# Tuning a helical minibinder against a Nif11 family protein

The target was a Nif11 family protein from Actinomycetes, possibly a single domain of it. The site of interest was a stretch of helix and loop mixing acidic, basic and aromatic side chains.

Target sequence: MTTTNVIEFLRTVAARPDVLDSLKTRSKDDVIDAAAGFGYPFSEADFDSIIWDLEAKLAGKRGEQFDPQFSLWQTMWGKYYLEYLVLDLVPSFVETGLI

Starting binder, 94 residues: SSKEEELRELRALRARMQAERRAMAEFEDGMLAWLDDAAAKHGVSAEMELDEGNPPLVAYKKMYALLKKTQRYMRIADFFLRMLNRDIERVEAQ

The predicted pose of the binder on its target:
Amino acid sequence: MTTTNVIEFLRTVAARPDVLDSLKTRSKDDVIDAAAGFGYPFSEADFDSIIWDLEAKLAGKRGEQFDPQFSLWQTMWGKYYLEYLVLDLVPSFVETGLI
Amino acid sequence: SSKEEELRELRALRARMQAERRAMAEFEDGMLAWLDDAAAKHGVSAEMELDEGNPPLVAYKKMYALLKKTQRYMRIADFFLRMLNRDIERVEAQ
């Protein structure tokens, strides 16, 4: 249910360029708050846990290593991180059958 | 903020990301060379099951994991650079 909310929110953002454009410059907290307004409530802790679990599985399928404590791209909230999530990461989850 | 200020900030971020991408590439080259040498000297490979009683294998697998992490981060940096270039071009055209 919470996993569904996180993924459905990200799919909604990916499908709606106007939504992506309005959210991509917002802080992580603001984006998560907006998700509730779209009908997909989840906490920051649930978001992190779900995305990190999927990133770890994706890394495993690619023969890569994932380190959740190395967060250079986490500093890209309000810049390009939301675009990375919806334009690169979520499609990769779909392509590899993780979601 | 003004067009000039926005371009200055975007270009500064691009320069930082480019510098980090170059540093990762140099680090990758060093790790590949180290891994090739260790494989040749000790007969180890990434496919071998971890054996804590084999120190050369332990060191090899740690370096291999770091290589794969670095390669992942290089791909992500490349994505960010594509987005930065898109936005710089857009603002320049205004």

All structures and binding outcomes here were computed, with no affinity measurements behind them. A script chose each change in the binder, and each step was compared with the template, the best design up to that point. The starting template had no reliably modelled binding mode.

## 1. K68→Y and F79→H

For binding to the target, K68→Y with F79→H was predicted to be detrimental. Both positions lay in the binder's second helix. Neither version settled into a trustworthy complex, so contacts could not explain the drop, and the starting template stayed.

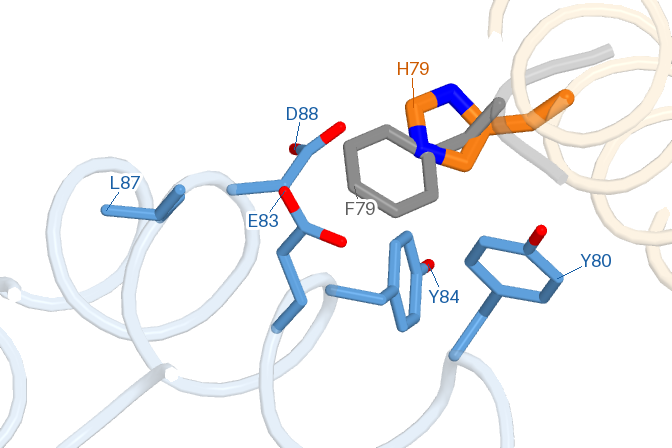
F79→H near target Y80, E83, Y84 and D88, with the old side chain gray, the new one orange and target residues blue. Each close-up shows one of several predicted models, with close polar atoms joined by dashes; the text counts only contacts that most of the models share.

## 2. R72→H

Following R72→H, also in the second helix, the modelled complex showed greatly improved binding. A well-defined interface appeared, with the histidine hydrogen-bonded to target E55 and E64 and nestled against A59, Q65 and F66. A compact ring offering both polar and flat surfaces probably suited this partly acidic pocket better than a long, flexible arginine. This became the template.

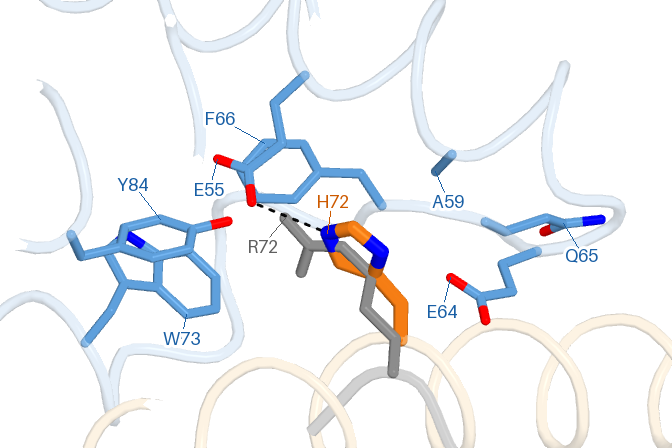
R72→H among target E55, A59, E64, Q65 and F66.

## 3. H72→R and F80→H

The predicted binding outcome for H72→R with F80→H was a large loss. Arginine formed a salt bridge with target E55 but gave up the histidine's hydrogen bonds and its contacts with A59 and Q65. Further along the second helix, binder H80 kept target M76 and Y80 while losing W73, Y81 and Y84. Either change could have hurt, and neither was kept.

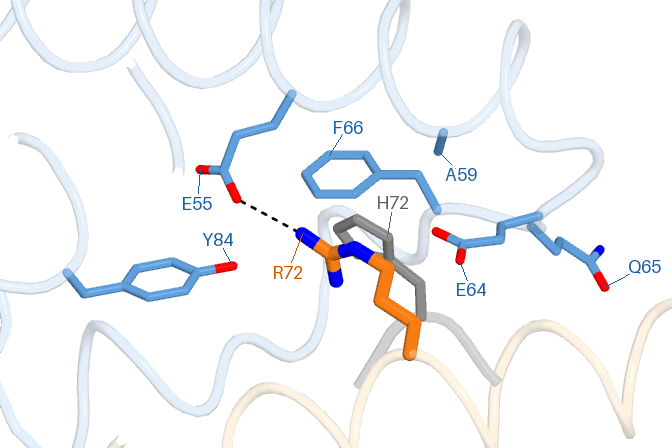
H72→R beside target E55, E64 and F66.

## 4. K69→F

With K69→F in the second helix, recognition of the target was predicted to deteriorate sharply. The lysine had lain along target Q65 and formed a salt bridge with D67. Phenylalanine touched D67 and F70, but lost Q65 and the charge pairing. A greasy ring seemed a poor partner for this polar loop, and lysine stayed.

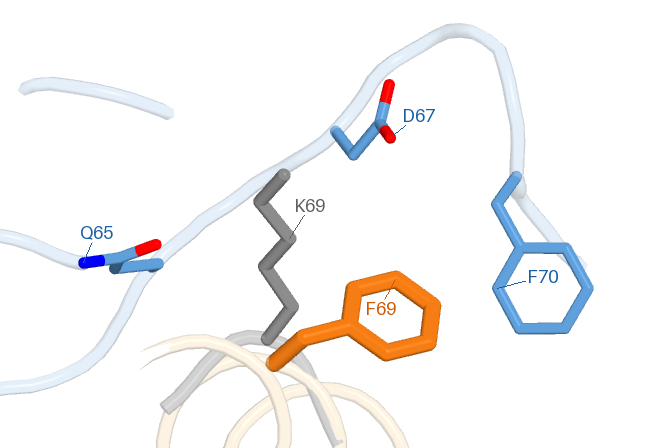
K69→F near target Q65, D67 and F70.

## 5. F79→L

For binding, F79→L was computed to be strongly detrimental. The binder's ring had rested against target E83, Y84 and D88, and with leucine the complex could no longer be placed reliably. Hydrophobicity alone was apparently insufficient, perhaps because the spot needed a broad, flat side chain. F79 was retained.

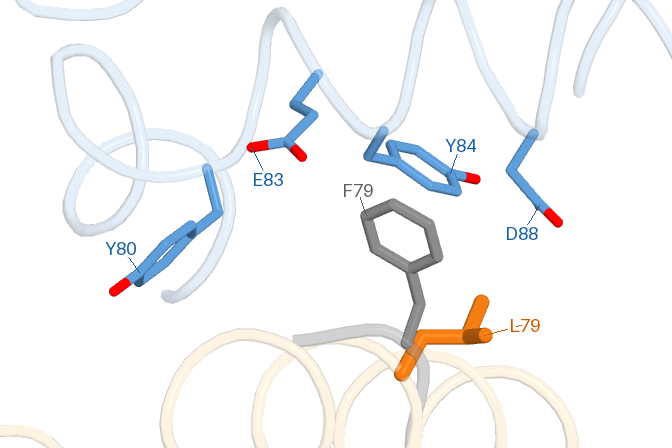
F79→L beside target E83, Y84 and D88.

## 6. Y73→Q and F80→R

Following Y73→Q and F80→R, the model showed severely impaired binding and no dependable pose. In the template's second helix, Y73 hydrogen-bonded to the backbone of target D67 and touched F70 and W73, while F80 sat among target W73, M76, Y80, Y81 and Y84. Putting a charge into that hydrophobic cluster was a plausible cause, though untested alone. Both changes were dropped.

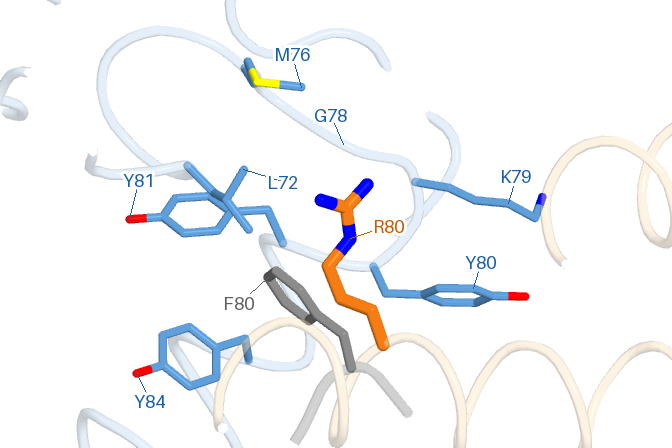
F80→R among target M76, Y80, Y81 and Y84.

## 7. K69→R

The computed binding outcome for K69→R was a loss. Arginine preserved the contact with target Q65 and the salt bridge with D67, while binder F80 traded target W73 for L72. These contacts did not clearly explain the decline, but positive charge alone seemed not to be enough. The template kept lysine.

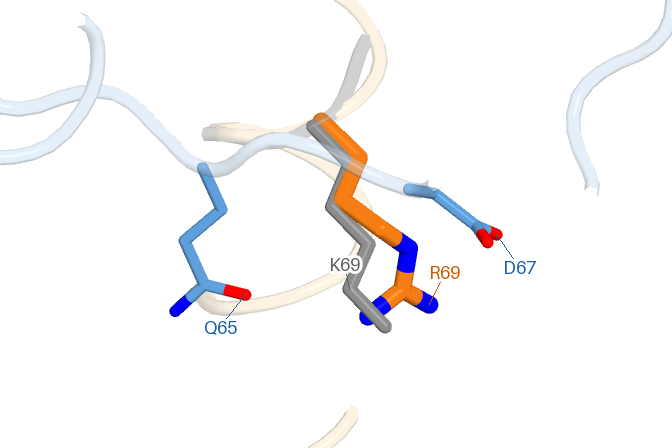
K69→R beside target Q65 and D67.

## 8. R75→M and L84→Y

With R75→M and L84→Y, both in the second helix, predicted recognition deteriorated badly. Binder R75 had formed a salt bridge with target E64, despite lying against the like-charged R62, and binder L84 had touched target Y80. The variant had no credible pose. Losing the salt bridge or crowding the tyrosine might have been responsible, and the pair was discarded.

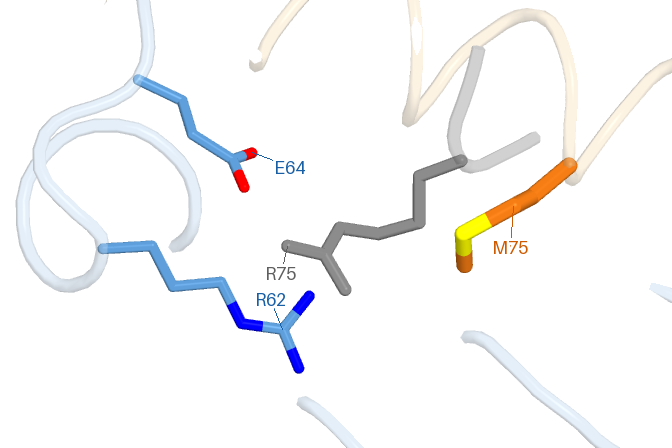
R75→M near target R62 and E64.

## 9. Y73→N and L84→A

For binding, Y73→N with L84→A was predicted to be beneficial. Asparagine hydrogen-bonded to target D67 and still touched F70, though no longer W73. Alanine kept the contact with target Y80, which binder L13 now also reached, while binder K69 lost its salt bridge. Smaller side chains may have let the helices seat better, but neither change could be credited alone. Both entered the template.

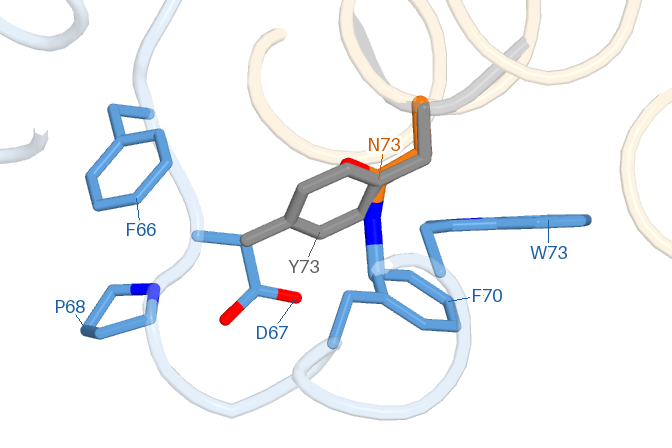
Y73→N near target D67, F70 and W73.

## 10. R16→F and M17→L

Following R16→F and M17→L in the first helix, the modelled complex showed improved binding. Arginine had made no consistent contact, whereas phenylalanine lay against target L72 and T75. Leucine touched target M76, as methionine had. The added hydrophobic coverage was the likelier explanation, although the changes were not separated. Both were carried forward.

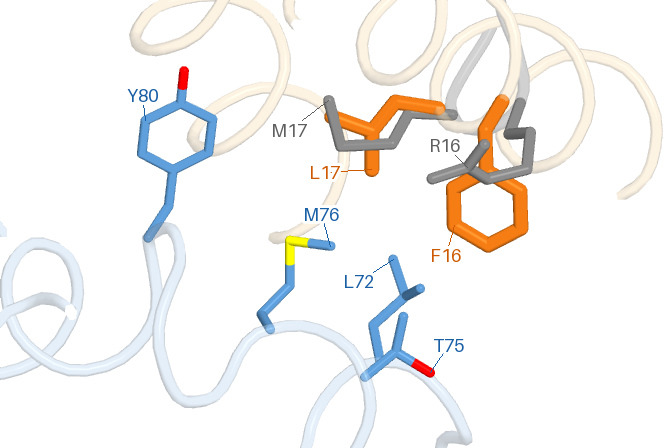
R16→F and M17→L beside target L72, T75 and M76.

## 11. K69→F and F80→H

Against the updated template, the predicted outcome for K69→F with F80→H was a large loss of binding. Binder F69 added target F66 to the lysine's contacts, but H80 let go of target L72 and Y81. The hydrogen bond from binder N73 to target D67 also disappeared. Histidine was probably too small and polar for the cluster, and the pair was rejected.

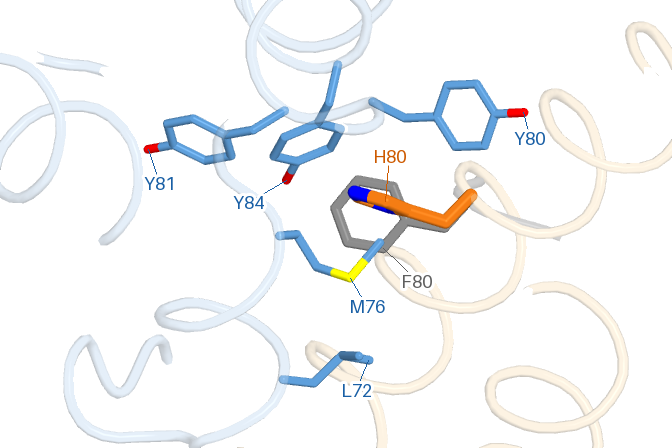
F80→H among target L72, M76, Y80, Y81 and Y84.

## 12. K69→F

With K69→F alone on this template, recognition was again expected to deteriorate. The ring reached target F66, D67 and F70 but left Q65, and binder F16 lost target L72 and T75. New local contacts apparently came at the first helix's expense, so lysine remained. The drop was smaller than in step 11, suggesting that F80→H had added harm there.

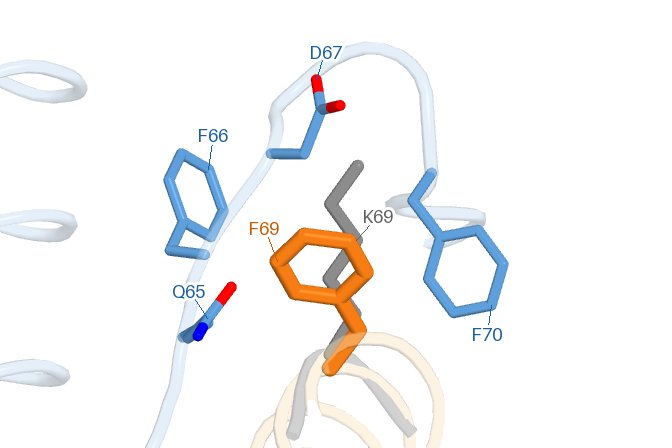
K69→F among target Q65, F66, D67 and F70.

## 13. E20→K and A65→T

For binding, E20→K with A65→T was predicted to be roughly neutral. In the first helix, lysine turned a glancing contact with target S71 into a hydrogen bond. In the second, threonine only grazed target Q65, like alanine before it, and binder K68 stopped resting against Q65. A hydrogen bond at the rim may have been worth little in competition with water. The template was unchanged.

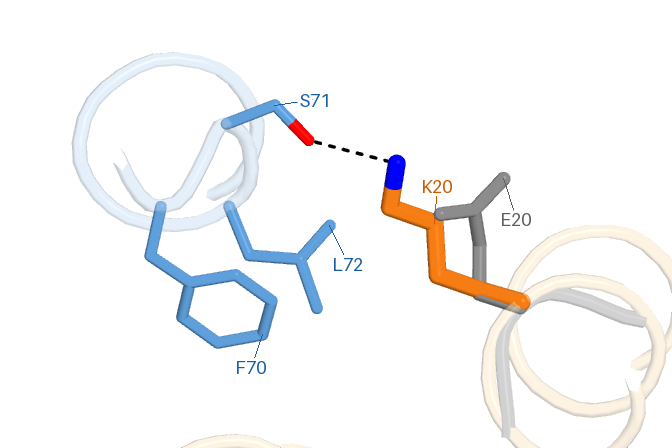
E20→K near target F70, S71 and L72.

## 14. Q71→N and N73→F

Following Q71→N and N73→F, modelled binding was essentially unchanged. The shorter amide at binder position 71, in the second helix, still touched target E64. Phenylalanine gave up the hydrogen bond to target D67 but met F70, S71 and W73. Extra surface contact may have offset the lost polar interaction, and neither change was adopted.

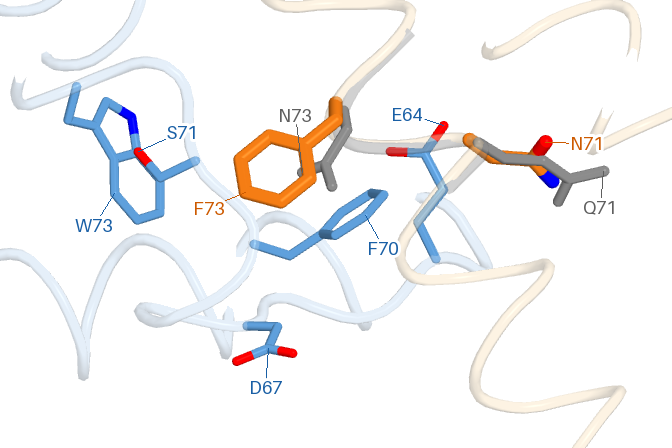
Q71→N and N73→F near target E64, D67, F70 and W73.

## 15. K69→A and F80→Y

The computed binding outcome for K69→A with F80→Y was a heavy loss. Alanine touched target Q65 but no longer D67, and tyrosine lost target L72 and Y81. Its hydroxyl may have been hard to accommodate in the hydrophobic cluster, though shortening the lysine could also have mattered. Both were dropped.

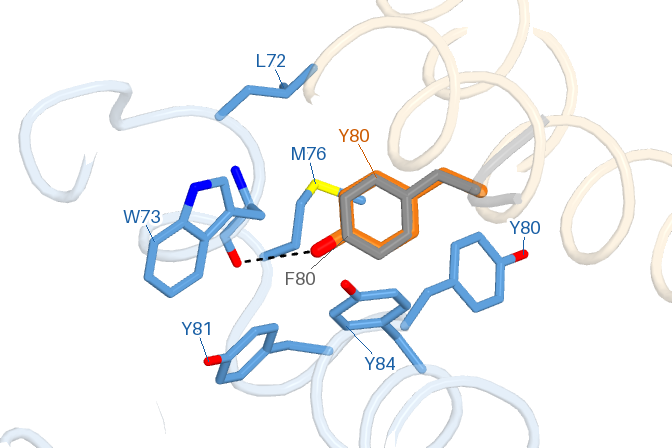
F80→Y among target L72, M76, Y80, Y81 and Y84.

## 16. K69→Y and N73→V

With K69→Y and N73→V, predicted recognition deteriorated steeply. Tyrosine spread across target Q65, F66, D67 and F70, while valine kept F70 but could not hydrogen-bond to D67. Neither side chain now complemented that aspartate as the originals could, which may have outweighed the broader contact. The template stood.

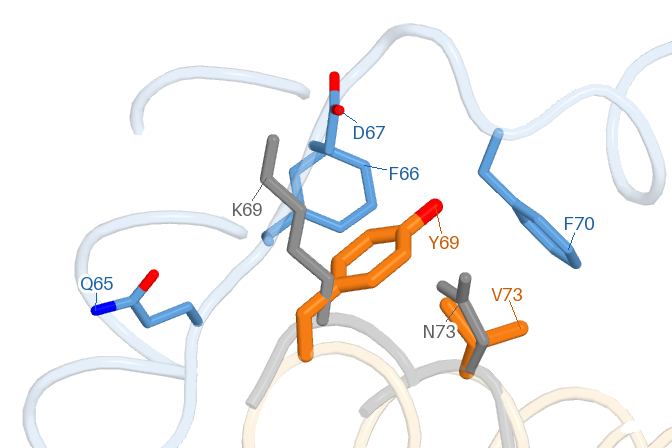
K69→Y and N73→V beside target Q65, F66, D67 and F70.

## 17. L17→F and K68→T

For binding, L17→F with K68→T was computed to be detrimental. Phenylalanine reached beyond target M76 to W73 and Y80. Threonine still touched target E64 and hydrogen-bonded to Q65, but the lysine's backbone-to-backbone bond with Q65 was gone. Binder F16, N73 and I76 all lost interactions, hinting at a shifted fit. Neither change was kept.

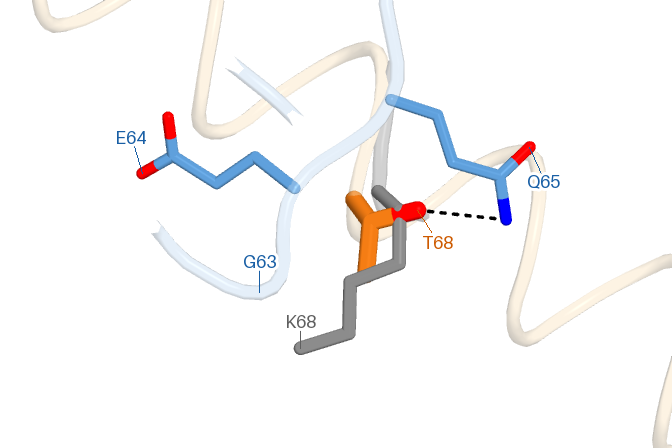
K68→T near target G63, E64 and Q65.

## 18. K68→H and F80→L

Following K68→H and F80→L, the predicted complex showed impaired binding. Histidine preserved the backbone bond with target Q65 but no longer lay against that residue. Leucine held target L72, M76 and Y80 while missing Y81 and Y84, so it probably underfilled the cluster. The pair was set aside without either change being isolated.

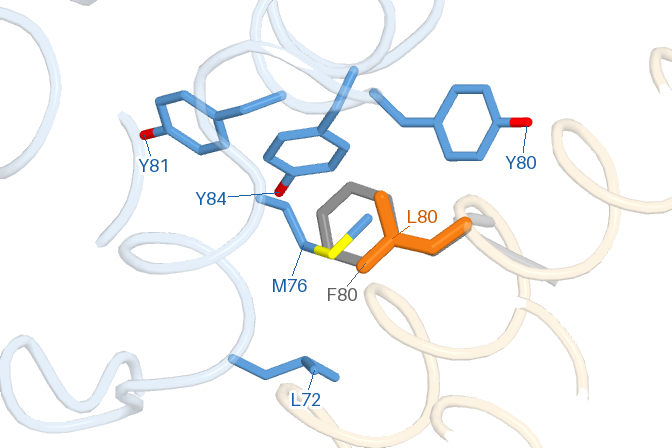
F80→L among target L72, M76, Y80, Y81 and Y84.

## 19. L17→W and A77→R

The predicted binding outcome for L17→W with A77→R was a major loss. Tryptophan gained no partner beyond target M76, and in the second helix arginine met target F70 where alanine had brushed L72. Binder F16 lost target L72 and T75, and binder N73 lost its hydrogen bond. The added bulk may have pried the surfaces apart, and both changes were rejected.

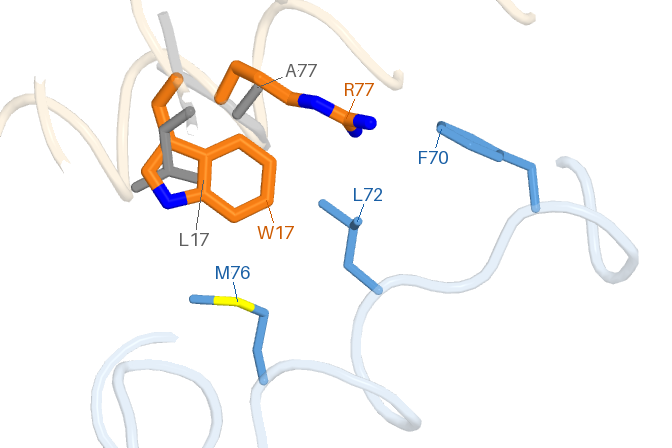
L17→W and A77→R near target F70, L72 and M76.

## The best design and what the target wanted

The template from step 10 finished best, carrying R16→F, M17→L, R72→H, Y73→N and L84→A. It had a confidently modelled interface and far better predicted binding than the start.

Final binder: SSKEEELRELRALRAFLQAERRAMAEFEDGMLAWLDDAAAKHGVSAEMELDEGNPPLVAYKKMYALLKKTQHNMRIADFFLRMANRDIERVEAQ

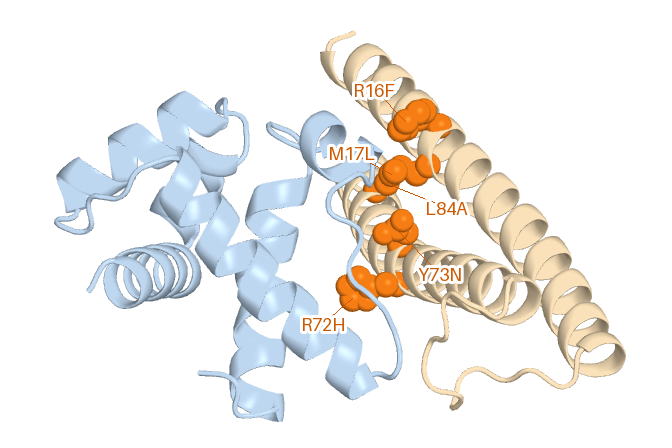
The final complex, with the target pale blue, the binder pale orange and side chains that differ from the start as orange spheres.

The predictions favored a second helix anchored by histidine at binder position 72, hydrogen-bonded to target E55 and E64, and by phenylalanines at 79 and 80. Binder F79 rested against target E83, Y84 and D88, while F80 filled the cluster around target M76, Y80 and Y81, with binder I76 covering target F70, W73 and Y84. Along the target's polar loop, they favored lysine at binder position 69 and, on evidence from paired changes only, lysine at 68 and arginine at 75.

Also from paired changes came a preference for binder F16 and L17 over target L72, T75 and M76, a small residue at 84, and asparagine at 73, although phenylalanine there seemed tolerable. The predictions argued against aromatic rings at binder position 69, leucine at 79, polar or smaller replacements at 80, and probably extra bulk at 17 or 77. Additional contacts were no guarantee of better predicted binding, especially when existing ones were displaced.